A binder at this site has to cover aromatic side chains displayed on β-strands while accommodating the charged residues, many of them acidic, that lie among and around them. Burying the rings is generally favorable, but taking water away from a charge is costly unless a polar partner replaces it. The target was a bacterial protein containing a PadR transcription regulator N-terminal domain, and the binder was a nanobody.

Target sequence: MNKEMLKGTIDLLILSVLKEEDNYGYQISKNITDKSDETFEIQEATLYLALKRLEKQGCIEAYWGEKTHGGKRKYYHIMDQGIKQLDGMKRDFQSLSEVVQRFM

Starting nanobody sequence: QVQLVESGGGLVQPGGSLRLSCAASGFTFLEYAMTWVRQAPGKGPEWIATIFVSGKTKYADSTKGRFTISRDNAKNTLYLQMTSLKPEDTALYYCARGGPARRGGLFFDYRGPGTQVTVSS

Co-folded model of the target and the binder:
Amino acid sequence: MNKEMLKGTIDLLILSVLKEEDNYGYQISKNITDKSDETFEIQEATLYLALKRLEKQGCIEAYWGEKTHGGKRKYYHIMDQGIKQLDGMKRDFQSLSEVVQRFM
Amino acid sequence: QVQLVESGGGLVQPGGSLRLSCAASGFTFLEYAMTWVRQAPGKGPEWIATIFVSGKTKYADSTKGRFTISRDNAKNTLYLQMTSLKPEDTALYYCARGGPARRGGLFFDYRGPGTQVTVSS
Repeated sequence: MNKEMLKGTIDLLILSVLKEEDNYGYQISKNITDKSDETFEIQEATLYLALKRLEKQGCIEAYWGEKTHGGKRKYYHIMDQGIKQLDGMKRDFQSLSEVVQRFM
Repeated sequence: QVQLVESGGGLVQPGGSLRLSCAASGFTFLEYAMTWVRQAPGKGPEWIATIFVSGKTKYADSTKGRFTISRDNAKNTLYLQMTSLKPEDTALYYCARGGPARRGGLFFDYRGPGTQVTVSS
């Protein structure tokens, strides 16, 4: 799979999860795995890199959430820029899908 | 040891303005997102605004354009500037260490006792 295409797909999935509600790394990965019927299983390192990329782009903001006996959890919140970017990604993916289907 | 103490509440007429302050101590203030929450009598807590470590802000729709969250990291102080106040803004206002509300809850670990804001003729 093209490296840039894979990266863009992971970003779209992460932003989709965070648009529903704020969440932390492990639970984001679990939601993606469950919703894709285990088609996507994202390694921790890959998820971390994607979260840092999205944060650098201003699409998400991190914050420390609840304090538990297991420590603090780092939650992520989708920002307006992230919603705008997600909407664009969805349109691009749909357009590409329509074109590809014409050759199938 | 973590302490958050709000001040600046009071009685104000509709259309008026108030500035709330939240003095923070017992932690490294600049490393945390900070949030304002309000609670009217008989209602659940309502998220108002968050300011993130980056300085970026997010506002609830009910107060957008009328309220401004800010912070002074040198003074360990969080602010909420409120303008165009309405009777519906009457509530106990808290500052909290944490982020925005999520569906079904709020994500913060410490909050202050709150300061009362009453908007009435």

Every structure here, and every gain, loss or lack of change in binding, was estimated by computation rather than measured. Residues are numbered sequentially along each chain, not by an antibody scheme. Each substitution was made in, and compared with, the working design, meaning the best variant up to that point.

## Step 1: G99A

Gly99, in the nanobody's CDR3, only grazed the target's Tyr63. Replacing it with alanine was predicted to weaken binding severely, and the variant could not be placed reliably on the target. Such a response to a single methyl group suggested either very little room or a backbone conformation that only glycine adopts comfortably.

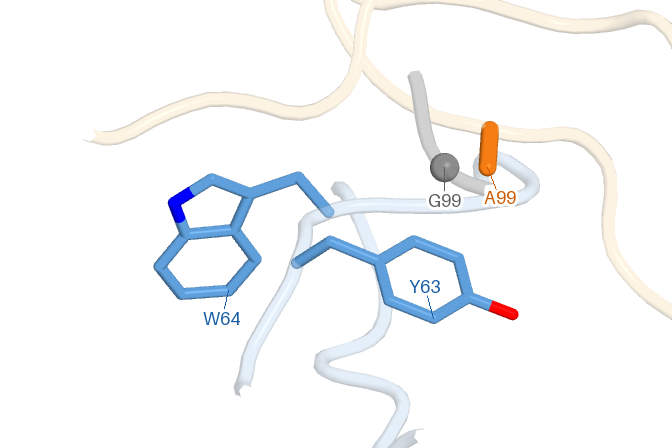
G99A beside target Tyr63 and Trp64, with the old side chain in gray, the new one in orange and target residues in blue. Dashes in these pictures mark polar contacts in a single prediction; some don't hold up in repeat predictions, and the text doesn't count them.

## Step 2: K58D

Lys58 in CDR2 lay against the target's His77 and hydrogen-bonded to it. With aspartate there, the nanobody was predicted to bind more tightly, and this variant became the working design. Asp58 kept a hydrogen bond to His77, and the binder's Phe52 gained contact with target Tyr63. The shorter side chain may have let CDR2 settle more snugly, outweighing the cost of placing a carboxylate near the target's Asp80.

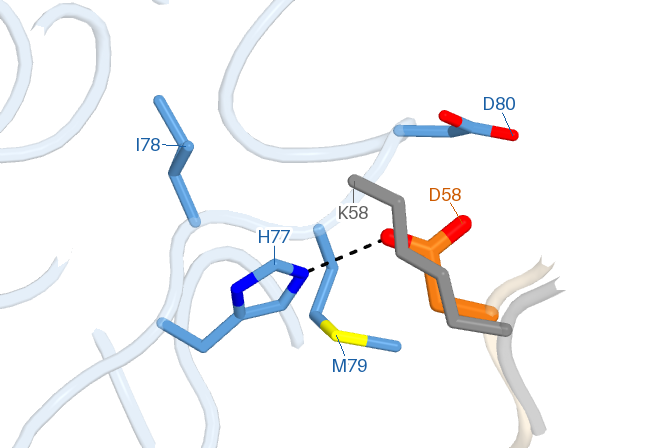
K58D with target residues His77, Ile78, Met79 and Asp80.

## Step 3: G99L

Leucine was tried in place of the binder's Gly99, at the edge of target Tyr63. The predicted effect was strongly negative. Leu99 did pack against the target's Tyr63 and His77, and binder Lys56 gained a salt bridge to target Glu61. However, binder Pro100 lost its hold on both rings, and binder Phe107 left target Asp22. The leucine apparently took its place at the proline's expense.

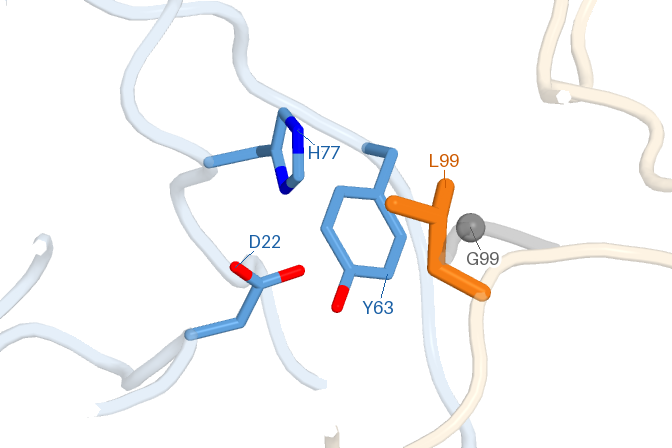
G99L among target Asp22, Tyr63 and His77.

## Step 4: Y32V

Tyr32 in CDR1 rested on the target's Trp64 and Lys72 and hydrogen-bonded to the lysine. Substituting valine was predicted to be damaging. Val32 made no lasting contact with the target, presumably because it had neither the ring's reach nor a hydroxyl to offer.

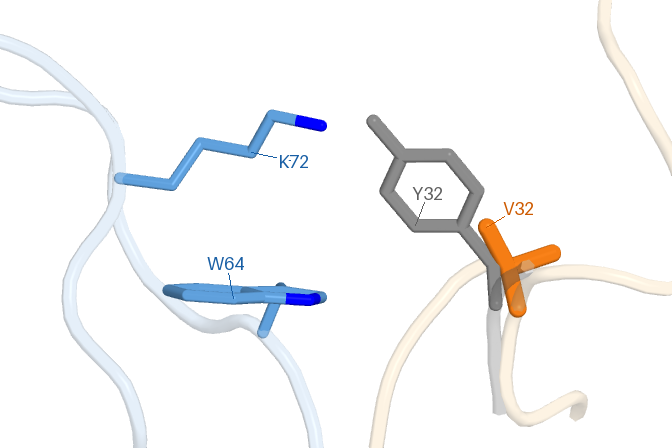
Y32V next to target Trp64 and Lys72.

## Step 5: F107S

Phe107 in CDR3 contacted the target's Asp22, Tyr63 and Tyr75. A change to serine was predicted to be tolerated, with no clear gain, so phenylalanine stayed. Ser107 retained only the Tyr63 contact, which implied that the ring contributed less than its packing suggested.

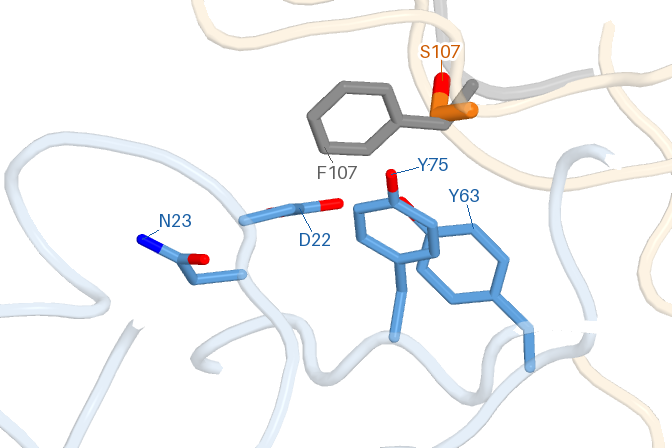
F107S with target Asp22, Asn23, Tyr63 and Tyr75.

## Step 6: F52R

Phe52 in CDR2 sat on a patch formed by the target's Glu61, Tyr63, His77 and Met79. The arginine variant was predicted to bind far more weakly, and no dependable model of its complex emerged. Although Glu61 offered an opposite charge, a flexible, strongly hydrated side chain was probably a poor substitute for a nonpolar ring.

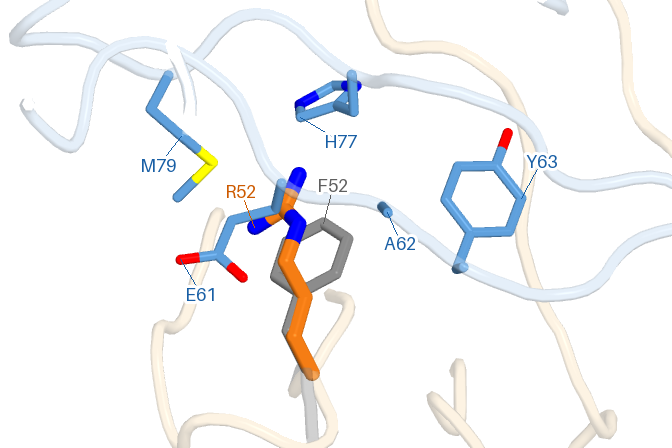
F52R laid onto the earlier design's pose, with target Glu61, Ala62, Tyr63, His77 and Met79.

## Step 7: P100Q

Pro100 in CDR3 leaned on the target's Tyr63 and His77. Glutamine in its place was predicted to weaken binding. Gln100 merely brushed those rings and target Asp22, and binder Arg102 lost its packing against target Glu61, although binder Lys56 gained a salt bridge to target Glu61. Proline likely supplied both a compact surface for the rings and a restraint on the loop.

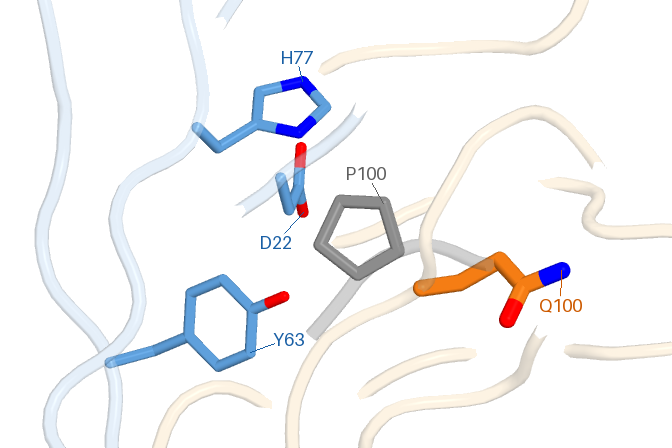
P100Q near target Asp22, Tyr63 and His77.

## Step 8: F52L

Leucine replaced the binder's Phe52, keeping a hydrophobic group where the ring had met target Glu61, Tyr63, His77 and Met79. This was predicted to be highly damaging, and the binding mode became uncertain. Hydrophobicity alone seemed insufficient, perhaps because a branched side chain cannot span the patch as a flat ring does.

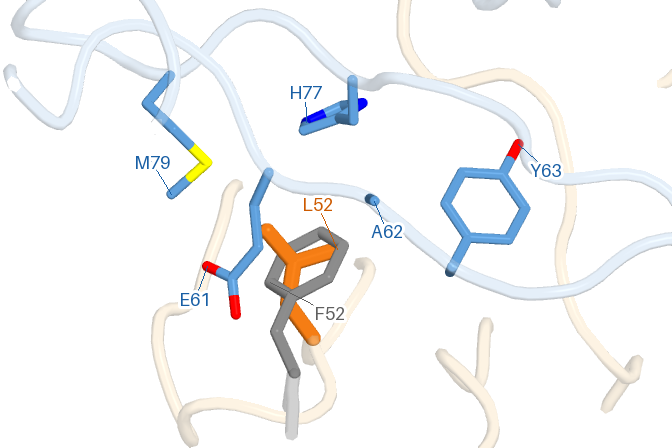
F52L with target Glu61, Ala62, Tyr63, His77 and Met79.

## Step 9: G99F

The binder's Gly99, with its slight contact to target Tyr63, was changed to phenylalanine. Binding was predicted to weaken sharply. Phe99 reached the target's Asp22, Tyr63 and His77, but binder Pro100 lost both rings and binder Phe107 lost Asp22. As with leucine, the new contacts appeared to come from disrupting the loop's existing fit.

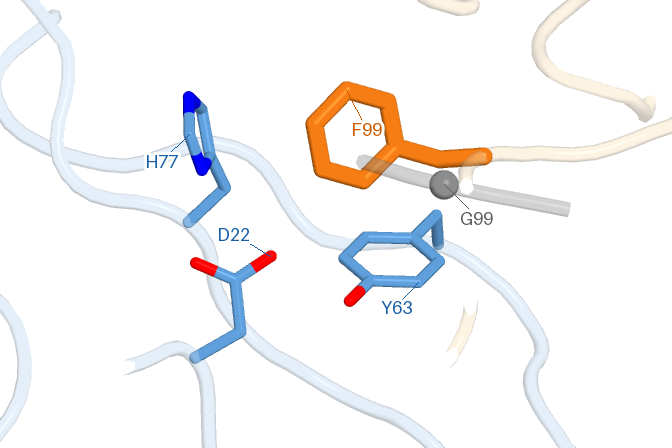
G99F among target Asp22, Tyr63 and His77.

## Step 10: S54K

Ser54 in CDR2 hydrogen-bonded to the target's Glu61. For lysine at this position, the predicted effect was negative. Lys54 formed a salt bridge with target Glu55 instead, while binder Arg97 came close to the like-charged target Lys67. An ion pair on a long, mobile side chain may not have repaid the lost hydrogen bond and the added repulsion.

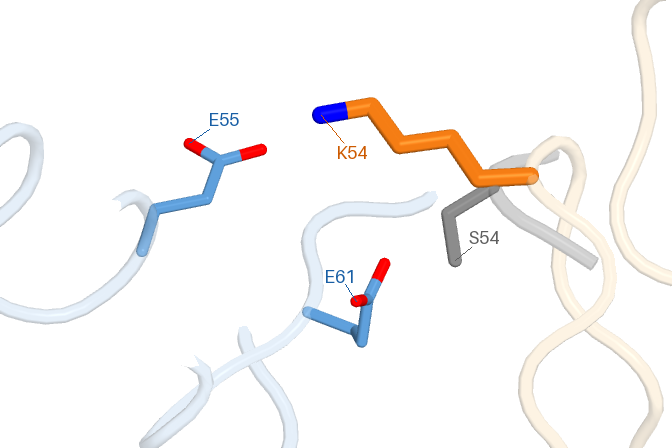
S54K with target Glu55 and Glu61.

## Step 11: G99I

Isoleucine put a β-branched side chain at the binder's Gly99, which had just skimmed target Tyr63. The nanobody was predicted to bind much more weakly, with no well-defined placement on the target. Small, branched and aromatic replacements had now all fared badly, pointing to a need for glycine itself.

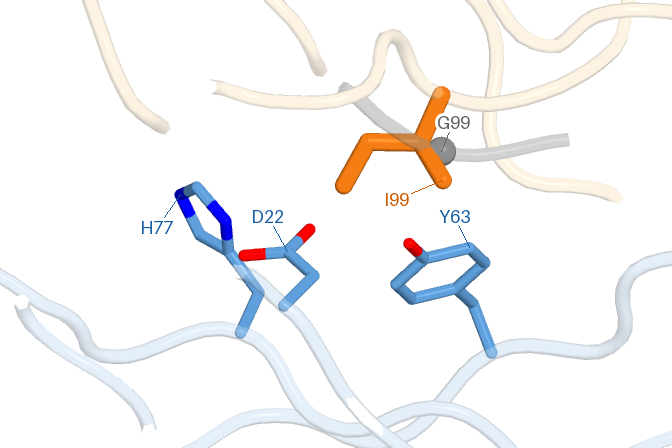
G99I beside target Asp22, Tyr63 and His77.

## Step 12: F52G

Changing the binder's Phe52 to glycine removed the side chain that covered target Glu61, Tyr63, His77 and Met79. The predicted effect was large and negative. No trustworthy complex was obtained, consistent with the ring serving as an anchor.

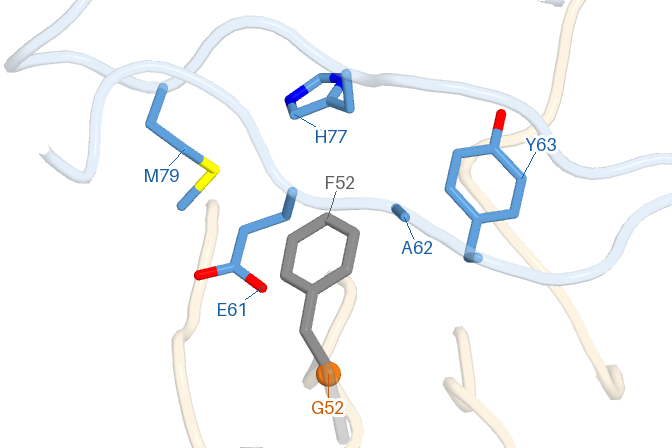
F52G superimposed on the earlier design's pose, with target Glu61, Ala62, Tyr63, His77 and Met79.

## Step 13: F108M

Phe108 in CDR3 made only glancing contact with the target's Glu66. Methionine was predicted to leave binding about the same and was not carried forward. Met108 had no persistent partner on the target, so this position seemed peripheral to the interface.

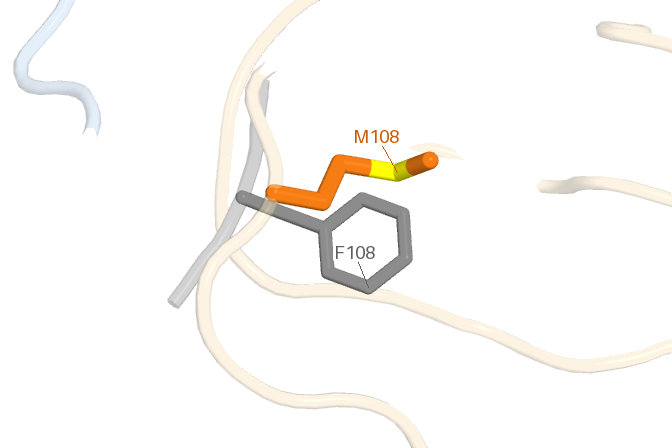
F108M, with no target residue near enough to be drawn.

## Step 14: A33R

Ala33 in CDR1 was tucked against the target's Tyr63. Arginine there was predicted to weaken binding drastically, and the model settled on no convincing arrangement. A long, charged side chain probably could not fit where a methyl group had been.

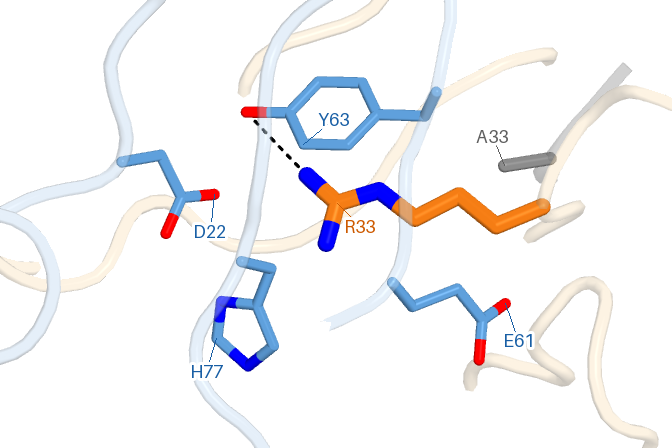
A33R with target Asp22, Glu61, Tyr63 and His77.

## Step 15: A33V

Valine was a more modest, nonpolar enlargement of the binder's Ala33 against target Tyr63. It too was predicted to be very damaging. Val33 hardly engaged the tyrosine, and packing was lost between binder Tyr32 and target Trp64 and between binder Arg102 and target Glu21. Even this much extra bulk may have wedged the surfaces apart.

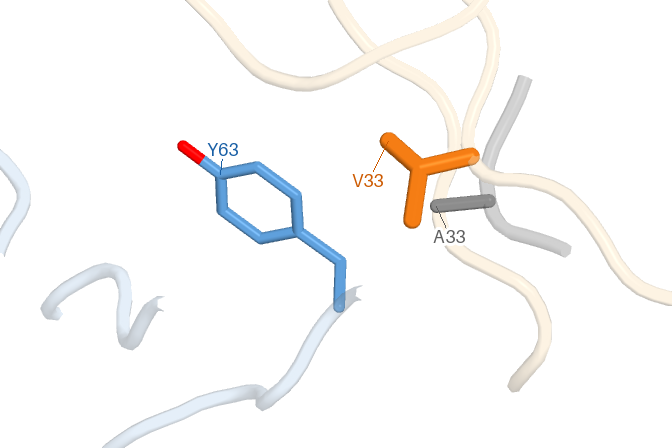
A33V next to target Tyr63.

## Step 16: F52N

Asparagine introduced a small polar amide where the binder's Phe52 had packed against target Glu61, Tyr63, His77 and Met79. The variant was predicted to bind far more weakly and had no reliable orientation on the target. Together with arginine, leucine and glycine, it suggested that this patch needed a broad aromatic face.

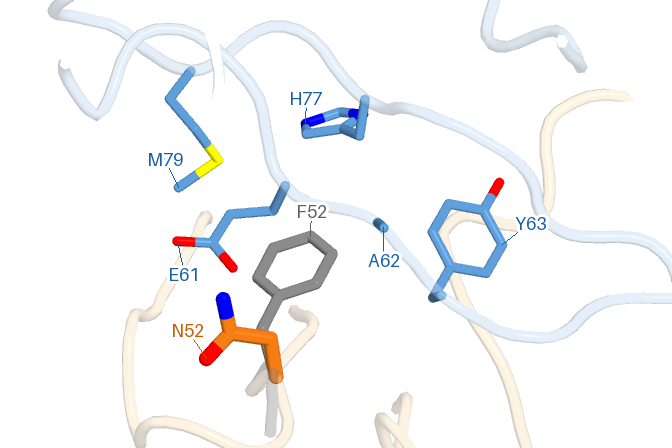
F52N laid onto the earlier design's pose, with target Glu61, Ala62, Tyr63, His77 and Met79.

## Step 17: A101G

Ala101 in CDR3 had no consistent contact with the target. Trimming it to glycine was predicted to strengthen binding, and the substitution joined K58D in the working design. The Gly101 backbone hydrogen-bonded to the target's Asp22 and Tyr63. Binder Arg102 gained a hydrogen bond to the Asp22 backbone and binder Tyr110 one to target Lys67, while binder Phe107 gave up its Asp22 contact. Glycine's conformational freedom plausibly let the main chain approach polar partners it had been missing.

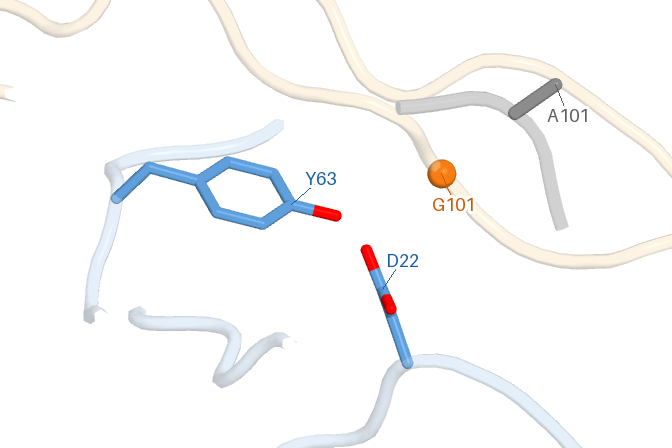
A101G with target Asp22 and Tyr63.

## Step 18: S54K

In the new working design, lysine again replaced the binder's Ser54, the hydrogen-bond partner of target Glu61. The predicted effect was negative here too, and serine was retained. Lys54 paired with target Glu55, and binder Arg97 approached target Lys67, as before. Binder Ala33 gained packing on target Tyr63, and the target's Asp22 backbone gained a hydrogen bond with the binder's Gly101 backbone but lost the one with Arg102. The repeated result suggested that the short link to Glu61 suited this position better.

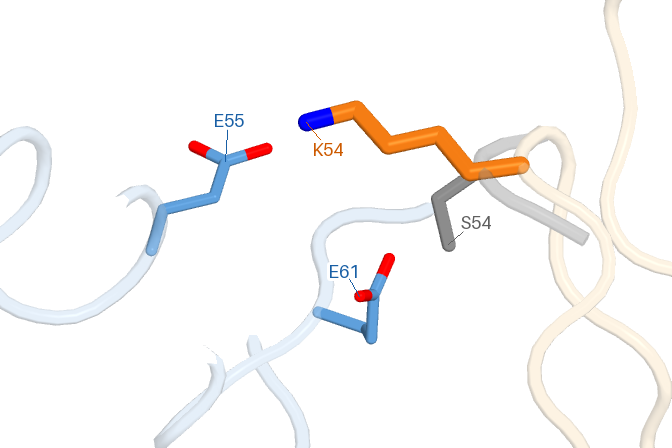
S54K beside target Glu55 and Glu61.

## The resulting design

The best design in the series was K58D+A101G, which was predicted to bind much more tightly than the starting nanobody.

Its sequence: QVQLVESGGGLVQPGGSLRLSCAASGFTFLEYAMTWVRQAPGKGPEWIATIFVSGKTDYADSTKGRFTISRDNAKNTLYLQMTSLKPEDTALYYCARGGPGRRGGLFFDYRGPGTQVTVSS

Its interface was modelled with confidence and included salt bridges from framework Lys64 to target Asp80 and from CDR3 Arg102 to target Glu21.

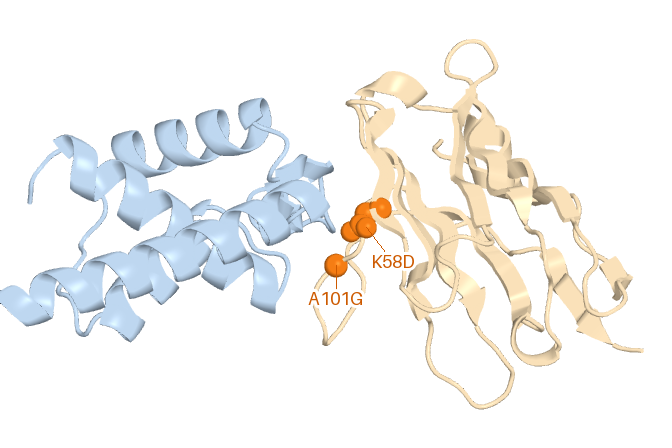
The whole final complex, with the target in pale blue, the binder in pale orange and the side chains that differ from the start as orange spheres.

## What this target wants from a binder

The predictions favored a close fit around the target's Tyr63 and His77, carried by the binder's aromatic Phe52 and compact Pro100, with Tyr32 reaching target Trp64 and Lys72. Beside these, they favored very small binder residues: alanine at 33 and glycine at 99 and 101, the last contributing backbone hydrogen bonds. Short polar side chains were preferred in CDR2, Ser54 for target Glu61 and Asp58 for target His77. Binder positions 107 and 108 each tolerated the one replacement tried.

The predictions argued against adding bulk at binder positions 33 or 99, removing the rings at 32, 52 or 100, and placing lysine at 54. Despite the site's many acidic residues, none of the substitutions that added positive charge helped, so fit appeared to matter more than net charge.